Target, the surface composition regulator from Enterobacterales: MINFEKIILEYSEQYTDFAASTIAFMESQEKKIDADEISRRIPQEKRPFFNERLGHYRDIYRPQQ

Starting binder, a nanobody: QVQLQESGGGLVQAGGSLRLSCAASGTISAIFLMGWYRQAPGKEREFVAAIFLNGGTLYADSVKGRFTISRDNAKNTVYLQMNSLKPEDTAVYYCAVEVLLDDSRGLADYWGQGTQVTVSS

Predicted structure:
Amino acid sequence: MINFEKIILEYSEQYTDFAASTIAFMESQEKKIDADEISRRIPQEKRPFFNERLGHYRDIYRPQQ
Amino acid sequence: QVQLQESGGGLVQAGGSLRLSCAASGTISAIFLMGWYRQAPGKEREFVAAIFLNGGTLYADSVKGRFTISRDNAKNTVYLQMNSLKPEDTAVYYCAVEVLLDDSRGLADYWGQGTQVTVSS
């Protein structure tokens, strides 16, 4: 694991919000993205924030039923 | 899998500008994150800038206000516009991507081979 872990440590709040937005967008485009796998890259203390933001963006990007 | 093609490096005088490009090709469903790192001789590789698929951007403090990252999703290409260049920006610049491959649910990471940027005083 090499690429963007340093970004996560230094920019954890911004990264977390942008990652959540991006996951929700990809889900709305029916991509097979695993949100849980990505959340494990988030520092443990930021995971409640990640989950809150993910829920928020899922509500914004949610396809009509 | 995924190939990255970097271009746009070169020699430039201090105060000048360069534009780096990195095009990704392969079995890509989506590119979650694209960005740039750099490594000067004798130093550790350091983060420069990154852009998420949904438009969010991150910049290292040392480049804020001088560098602008952007992406063209139709071409799977990331750009780094580097303005007001300084000799301390001299480094090999590496493109990096986190991608969702066609048959995957997780992200895979890929690096470019690097392009030299040299800023003379």
């Amino acid at each position: 694991m090499i690429n963007f872990e340093k970004i996560i440590l230094e920019y954890s709040e911004q990264y977390t919000d942008f990652a959540a937005s991006t996951i929700a967008f990809m889900e709305s485009q029916e991509k097979k993205i695993d949100a849980d796998e990505i959340s494990r890259r988030i520092p443990q203390e930021k995971r409640p924030f990640f989950n809150e933001r993910l829920g928020h963006y899922r509500d914004i990007y949610r396809p009509q039923q | 899998q995924v190939q990255l093609q970097e271009s746009g490096g070169g020699l430039v005088q201090a105060g000048g500008s360069l534009r780096l490009s990195c095009a990704a090709s392969g079995t890509i469903s989506a590119i979650f994150l694209m960005g740039w790192y750099r490594q000067a001789p004798g130093k550790e590789r350091e983060f420069v800038a990154a852009i998420f698929l949904n438009g969010g951007t991150l910049y290292a403090d040392s480049v804020k206000g001088r560098f602008t990252i952007s992406r063209d999703n139709a071409k799977n290409t990331v750009y780094l516009q580097m303005n007001s260049l300084k000799p301390e920006d001299t480094a090999v610049y590496y493109c990096a991507v986190e991608v969702l491959l066609d048959d995957s649910r997780g992200l895979a990471d890929y690096w470019g081979q690097g392009t030299q940027v040299t800023v003379s005083s």

The site is a largely helical patch rich in aromatic side chains (target F4, Y11, Y15, F18), flanked by a loop running from K31 to D34. All three of the nanobody's binding loops, CDR1 to CDR3, reach it, as does some framework.

Numbering is sequential along each chain, with no antibody scheme, and residues are the binder's unless marked as the target's. Every structure and outcome here is a prediction, with no measurement behind it.

## Mutant 1: L107F

Is L107F, in CDR3, bad news for binding?

Result: Yes, binding is predicted to weaken. The ring keeps leucine's contact with target I38 and adds target I33, but R105 loses its backbone hydrogen bond to target D34, which may outweigh the extra packing.

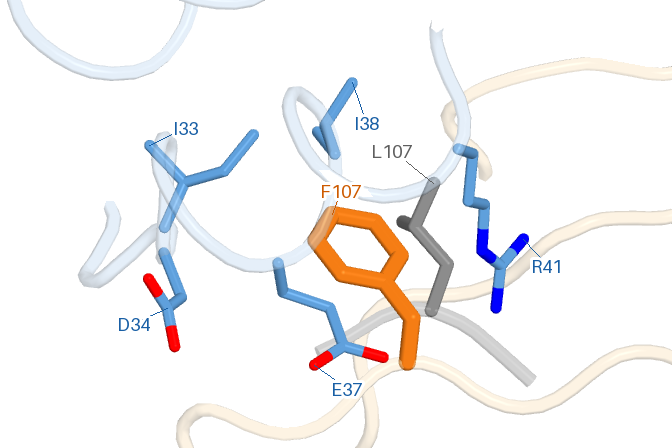
L107F beside target I33, I38 and R41, with the old side chain gray, the new one orange and target residues blue. The close-ups each come from a single predicted structure, whose polar contacts are dashed; some don't hold up in repeat predictions, and the text doesn't count them.

## Mutant 2: A30I

How does A30I, in CDR1, affect the favourability of binding?

Result: It drops sharply in the prediction. Isoleucine packs on target M26, which alanine only grazed, but seems to unsettle its neighbours. F32 loses target I23 and M26, and S29 loses its backbone hydrogen bond to target K31.

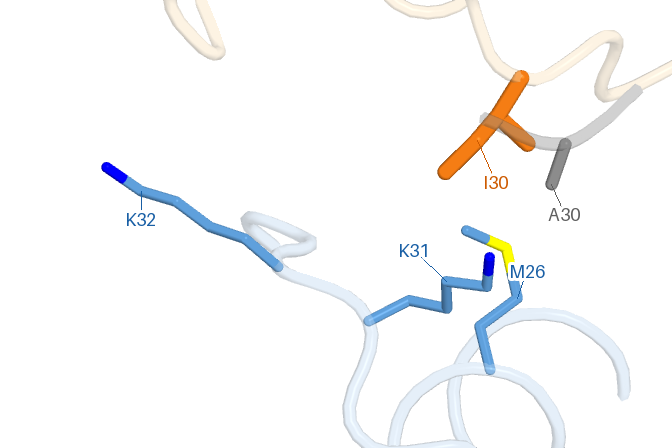
A30I near target M26, K31 and K32.

## Mutant 3: G56S, Y59V, G106L

Would you expect G56S and Y59V in CDR2, plus G106L in CDR3, to destabilise the complex?

Result: Yes, heavily, by prediction. L106 gains packing on target E37, but S56 finds no steady partner and position 59 loses its backbone hydrogen bond to target Y11. No single change can be blamed.

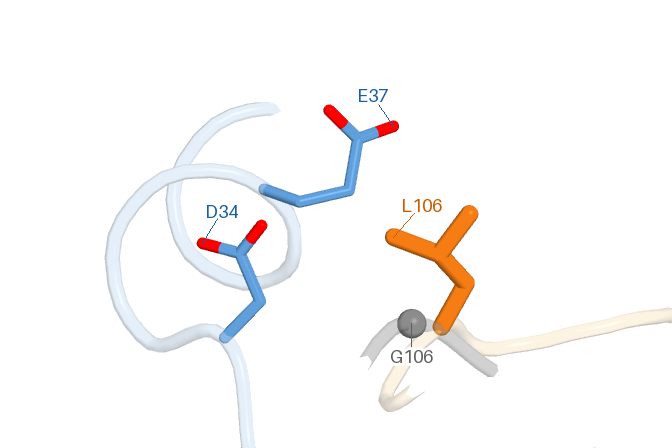
G106L near target D34 and E37.

## Mutant 4: L33I

Is the CDR1 variant L33I predicted to be the better binder?

Result: No, it is comparable. Both isomers rest against target F4, and the starting sequence remains the working design.

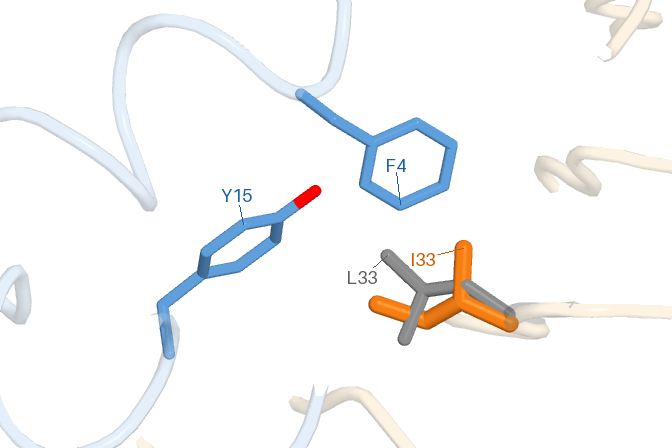
L33I with target F4 and Y15.

## Mutant 5: F32N, L33F, Y59D

Do F32N, L33F and Y59D spell trouble for binding?

Result: Yes, the prediction is far worse, with no reliable placement of the binder. F32 lay against target A19, T22, I23, M26 and I38. Small, polar asparagine is probably a poor substitute, though the other changes may contribute.

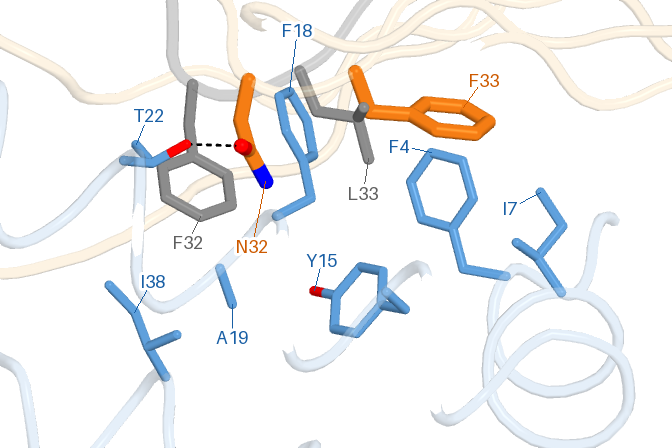
F32N and L33F amid target F4, Y15, A19, T22 and I38.

## Mutant 6: S29Y

What does S29Y, in CDR1, do to the favourability of binding?

Result: Predicted favourability goes up. Serine offered a backbone hydrogen bond to target K31. Tyrosine instead bonds to the backbone of target K32 and packs against that residue, plausibly gripping the loop better. This becomes the working design.

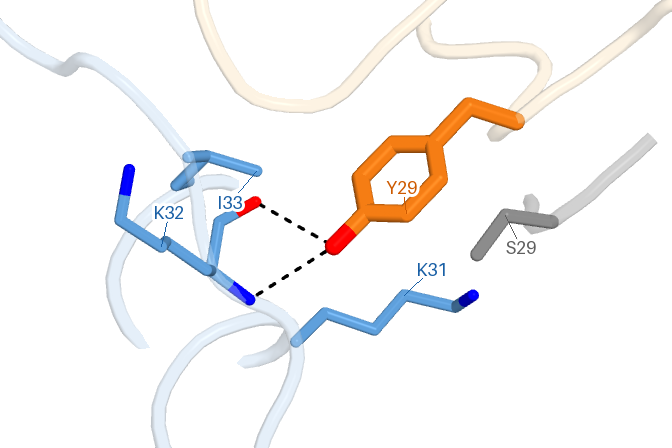
S29Y beside target K31, K32 and I33.

## Mutant 7: L107F

With Y29 in place, should L107F destabilise the complex?

Result: Yes, the predicted loss is large. Phenylalanine packs on target I38 and R41, as leucine now does, but the backbone hydrogen bond to R41 disappears. Y29 also loses its packing on target K32.

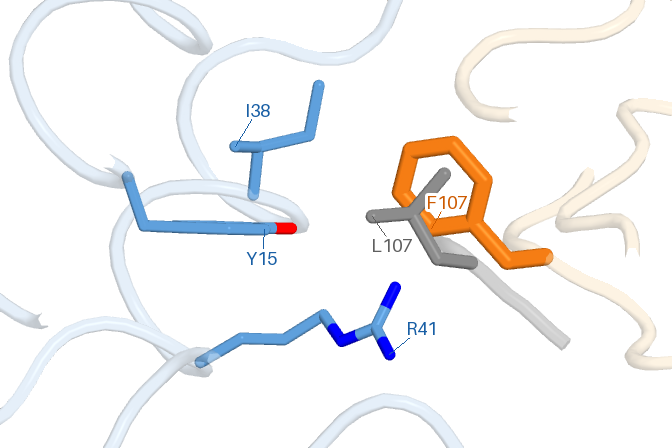
L107F with target Y15, I38 and R41.

## Mutant 8: G56N

Does G56N make a better predicted binder?

Result: No, a far worse one, whose position on the target is uncertain. Glycine only brushed target F18, so lost contacts explain little. CDR2 may need glycine's small size or backbone freedom here.

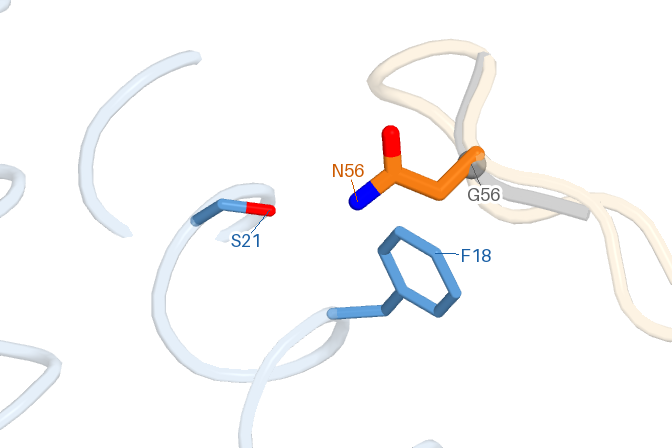
G56N laid onto the earlier pose, near target F18 and S21.

## Mutant 9: L33I, R105P, L107F

Is combining L33I with the CDR3 changes R105P and L107F bad news?

Result: No, it is predicted good news, and this becomes the working design. The binder shifts. I33 extends from target F4 to I7, I8 and Y15, and F107 adds target Y15 to I38 and R41. Where arginine skimmed target E37, P105 lies against target K32, I33 and D34, with a backbone hydrogen bond to D34.

Neither L33I nor L107F helped alone. Rigid proline may shape CDR3 to suit them, but R105P is never tested by itself.

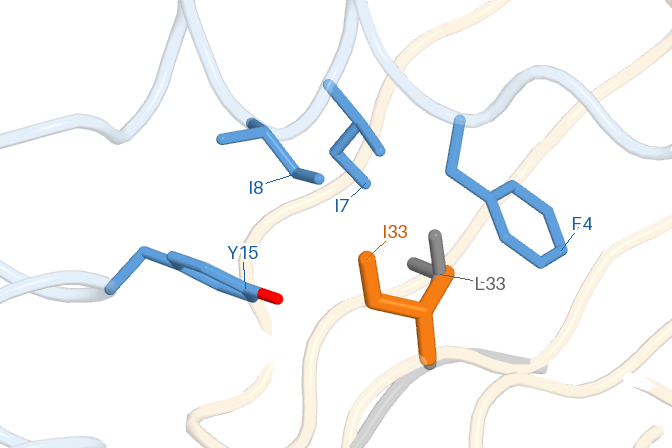
L33I with target F4, I7, I8 and Y15, the old binder laid onto the new pose.

## Mutant 10: Y29S, P105V

How does the favourability of binding respond to Y29S and P105V?

Result: The computed fall is steep. Serine gives up tyrosine's packing on target T22, M26 and K31, though it makes a backbone hydrogen bond to K31. Valine keeps the bond to target D34 but loses proline's packing. The binder shifts again, and its I33 leaves target I7 and I8.

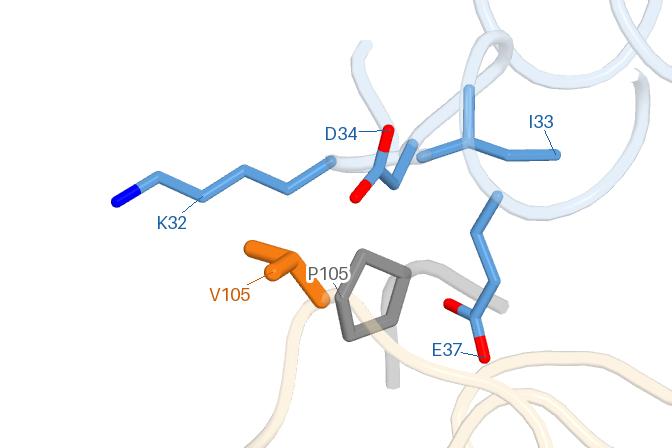
P105V beside target K32, I33 and D34.

## Mutant 11: Y29V, F52H, F107Q

Would Y29V, F52H and F107Q be expected to destabilise the complex?

Result: Yes, severely, and no dependable pose emerges. Three packed aromatics become smaller or more polar at once, including CDR2's F52 against target Q14 and Y15. Their separate costs are unknown.

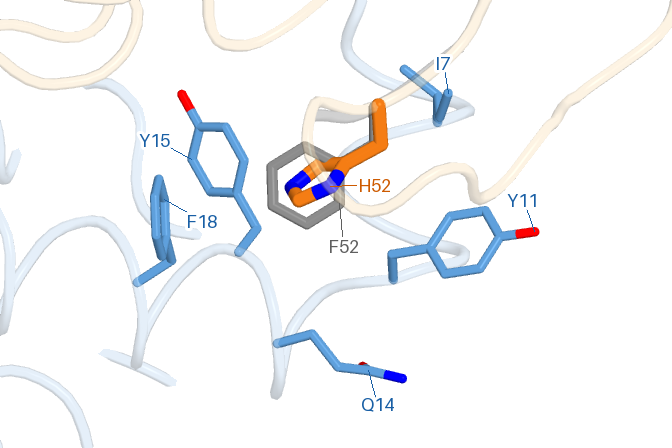
F52H laid onto the earlier pose, near target Q14, Y15 and F18.

## Mutant 12: G56M, F107D

Is the G56M, F107D variant predicted to bind better?

Result: No, much worse, with no trustworthy placement. Aspartate could in principle pair with target R41, but cannot match a ring's packing on target Y15 and I38. Losing G56 may hurt too.

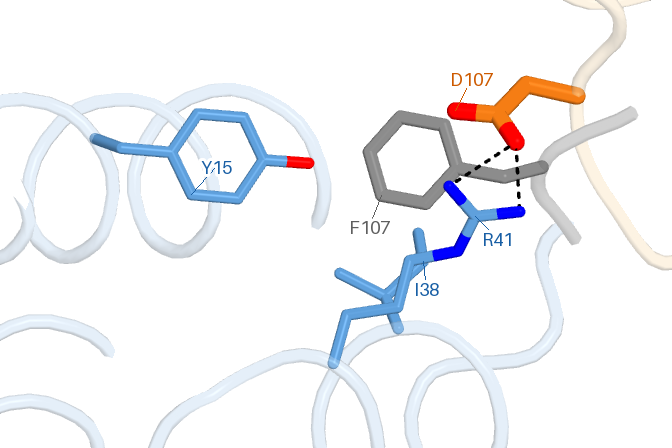
F107D with target Y15, I38 and R41.

## Mutant 13: G35Y

Is G35Y, at the end of CDR1, bad news for binding?

Result: Yes, predicted to be very bad, and the pose becomes uncertain. Glycine sits just within reach of target F4, probably leaving no room for a ring.

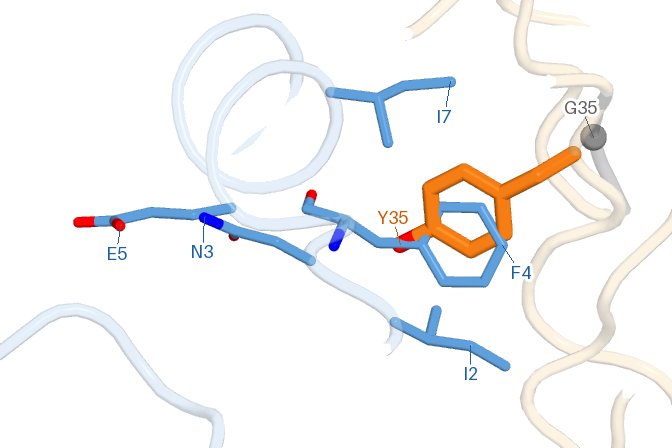
G35Y laid onto the earlier pose, near target I2, F4 and I7.

## Mutant 14: V97I, G106D

How do V97I and G106D, both in CDR3, affect the favourability of binding?

Result: It goes down a long way in the prediction. Position 97 stays marginal to target F4. Aspartate, unlike glycine, puts a negative charge beside target E37, a likely repulsion, and P105 loses its packing on target D34.

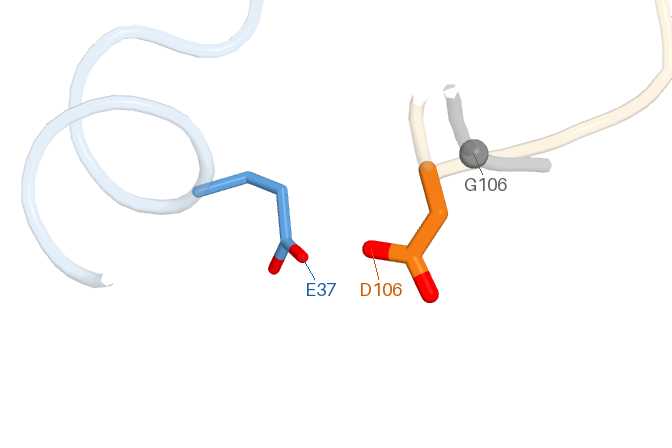
G106D near target E37, the old binder laid onto the new pose.

## Mutant 15: V97I

Should V97I alone destabilise the complex?

Result: No, predicted stability is about the same. Either side chain only grazes target I2 and F4, which points to G106D as the previous mutant's problem. A salt bridge appears between D102 and target K31, but the change is not kept.

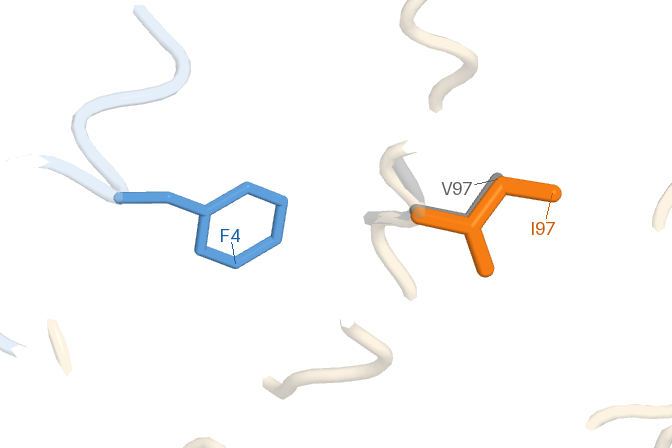
V97I near target F4.

## Mutant 16: A30I, L53V

Does A30I with L53V, in CDR2, give a better predicted binder?

Result: Yes, and it becomes the working design. Alanine had no steady contact, whereas I30 packs on target F18, which position 53 still touches as valine. A30I hurt earlier, when it met target M26. The shifted pose, the smaller residue at 53, or both may explain the reversal.

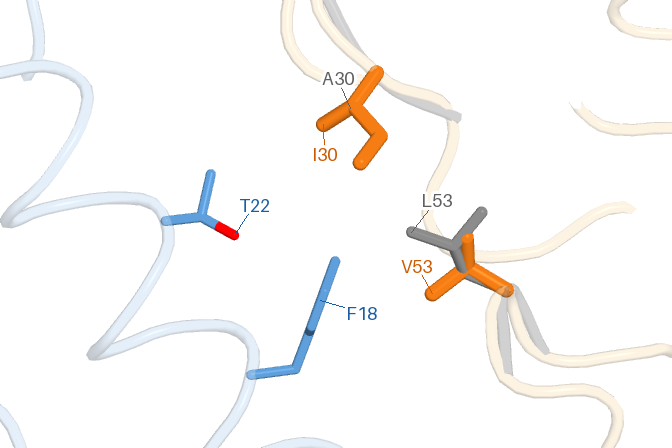
A30I and L53V with target F18 and T22.

## Mutant 17: F52W, G56S

Are F52W and G56S bad news for binding?

Result: Yes, predicted binding is much weaker. Tryptophan keeps target Y15 and F18 while trading Q14 for T22, serine reaches target F18, and E98 loses its packing on target Y15. These contacts do not clearly explain so large a drop.

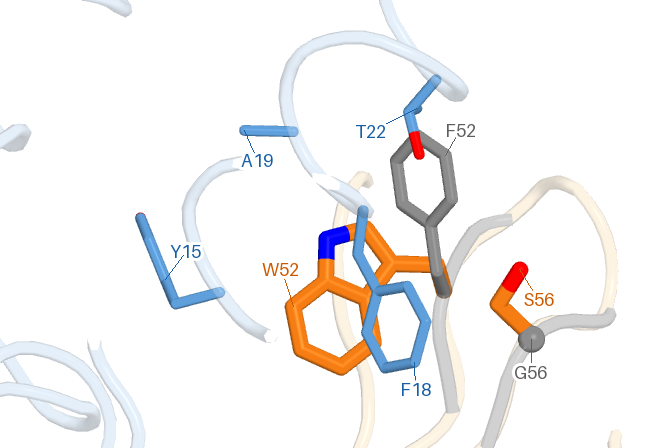
F52W and G56S with target Y15, F18 and T22, the old binder laid onto the new pose.

## Mutant 18: P105G, D109E, Y110R

What happens to the favourability of binding with P105G, D109E and Y110R, all in CDR3?

Result: It is predicted to fall greatly. Glycine keeps the backbone bond to target D34 but loses the packing on target I33 and D34. E109 keeps the salt bridge to target R41 but leaves target I2, and R110 has no steady contact. F107 loses target Y15, perhaps because the loop loosens.

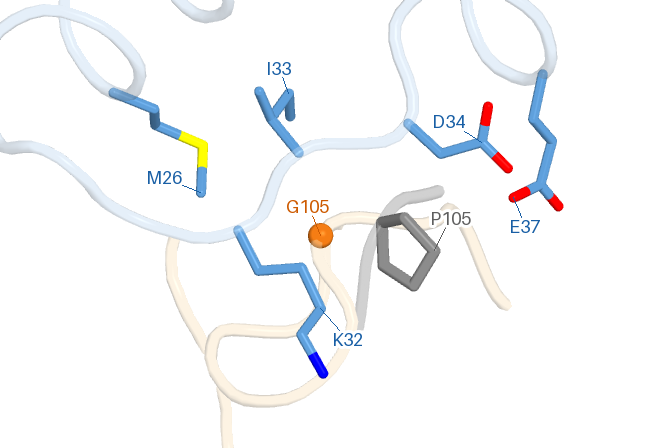
P105G beside target K32, I33 and D34.

## What this target wants

The best design is mutant 16, carrying S29Y, A30I, L33I, L53V, R105P and L107F. It has a confidently modelled interface and is predicted to bind far better than the start.

Final sequence: QVQLQESGGGLVQAGGSLRLSCAASGTIYIIFIMGWYRQAPGKEREFVAAIFVNGGTLYADSVKGRFTISRDNAKNTVYLQMNSLKPEDTAVYYCAVEVLLDDSPGFADYWGQGTQVTVSS

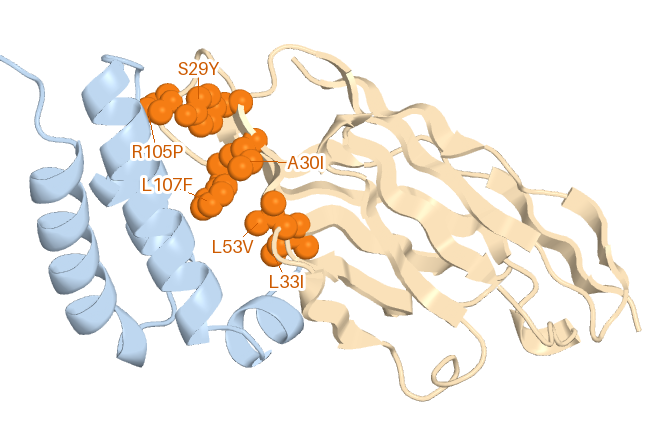
The final complex, target pale blue and binder pale orange, with side chains that differ from the start as orange spheres.

The predictions favor hydrophobic cover for the target's aromatic patch: rings at 32 and 52 against target Y15 and F18, branched side chains at 30 and 53 on F18, and isoleucine at 33 against target F4, I7, I8 and Y15. Beside this core, they favor tyrosine at 29, proline at 105 on the target's loop, and phenylalanine at 107 against target Y15, I38 and R41. Acidic E98 and D109 pair with target R41, and D102 with target K31.

They disfavor bulk at G35, replacing G56, negative charge at 106 near target E37, and, judging from combined changes, swapping the interface rings for small or polar residues. Context matters too: A30I and L107F each hurt alone and appear in improved designs only alongside other changes.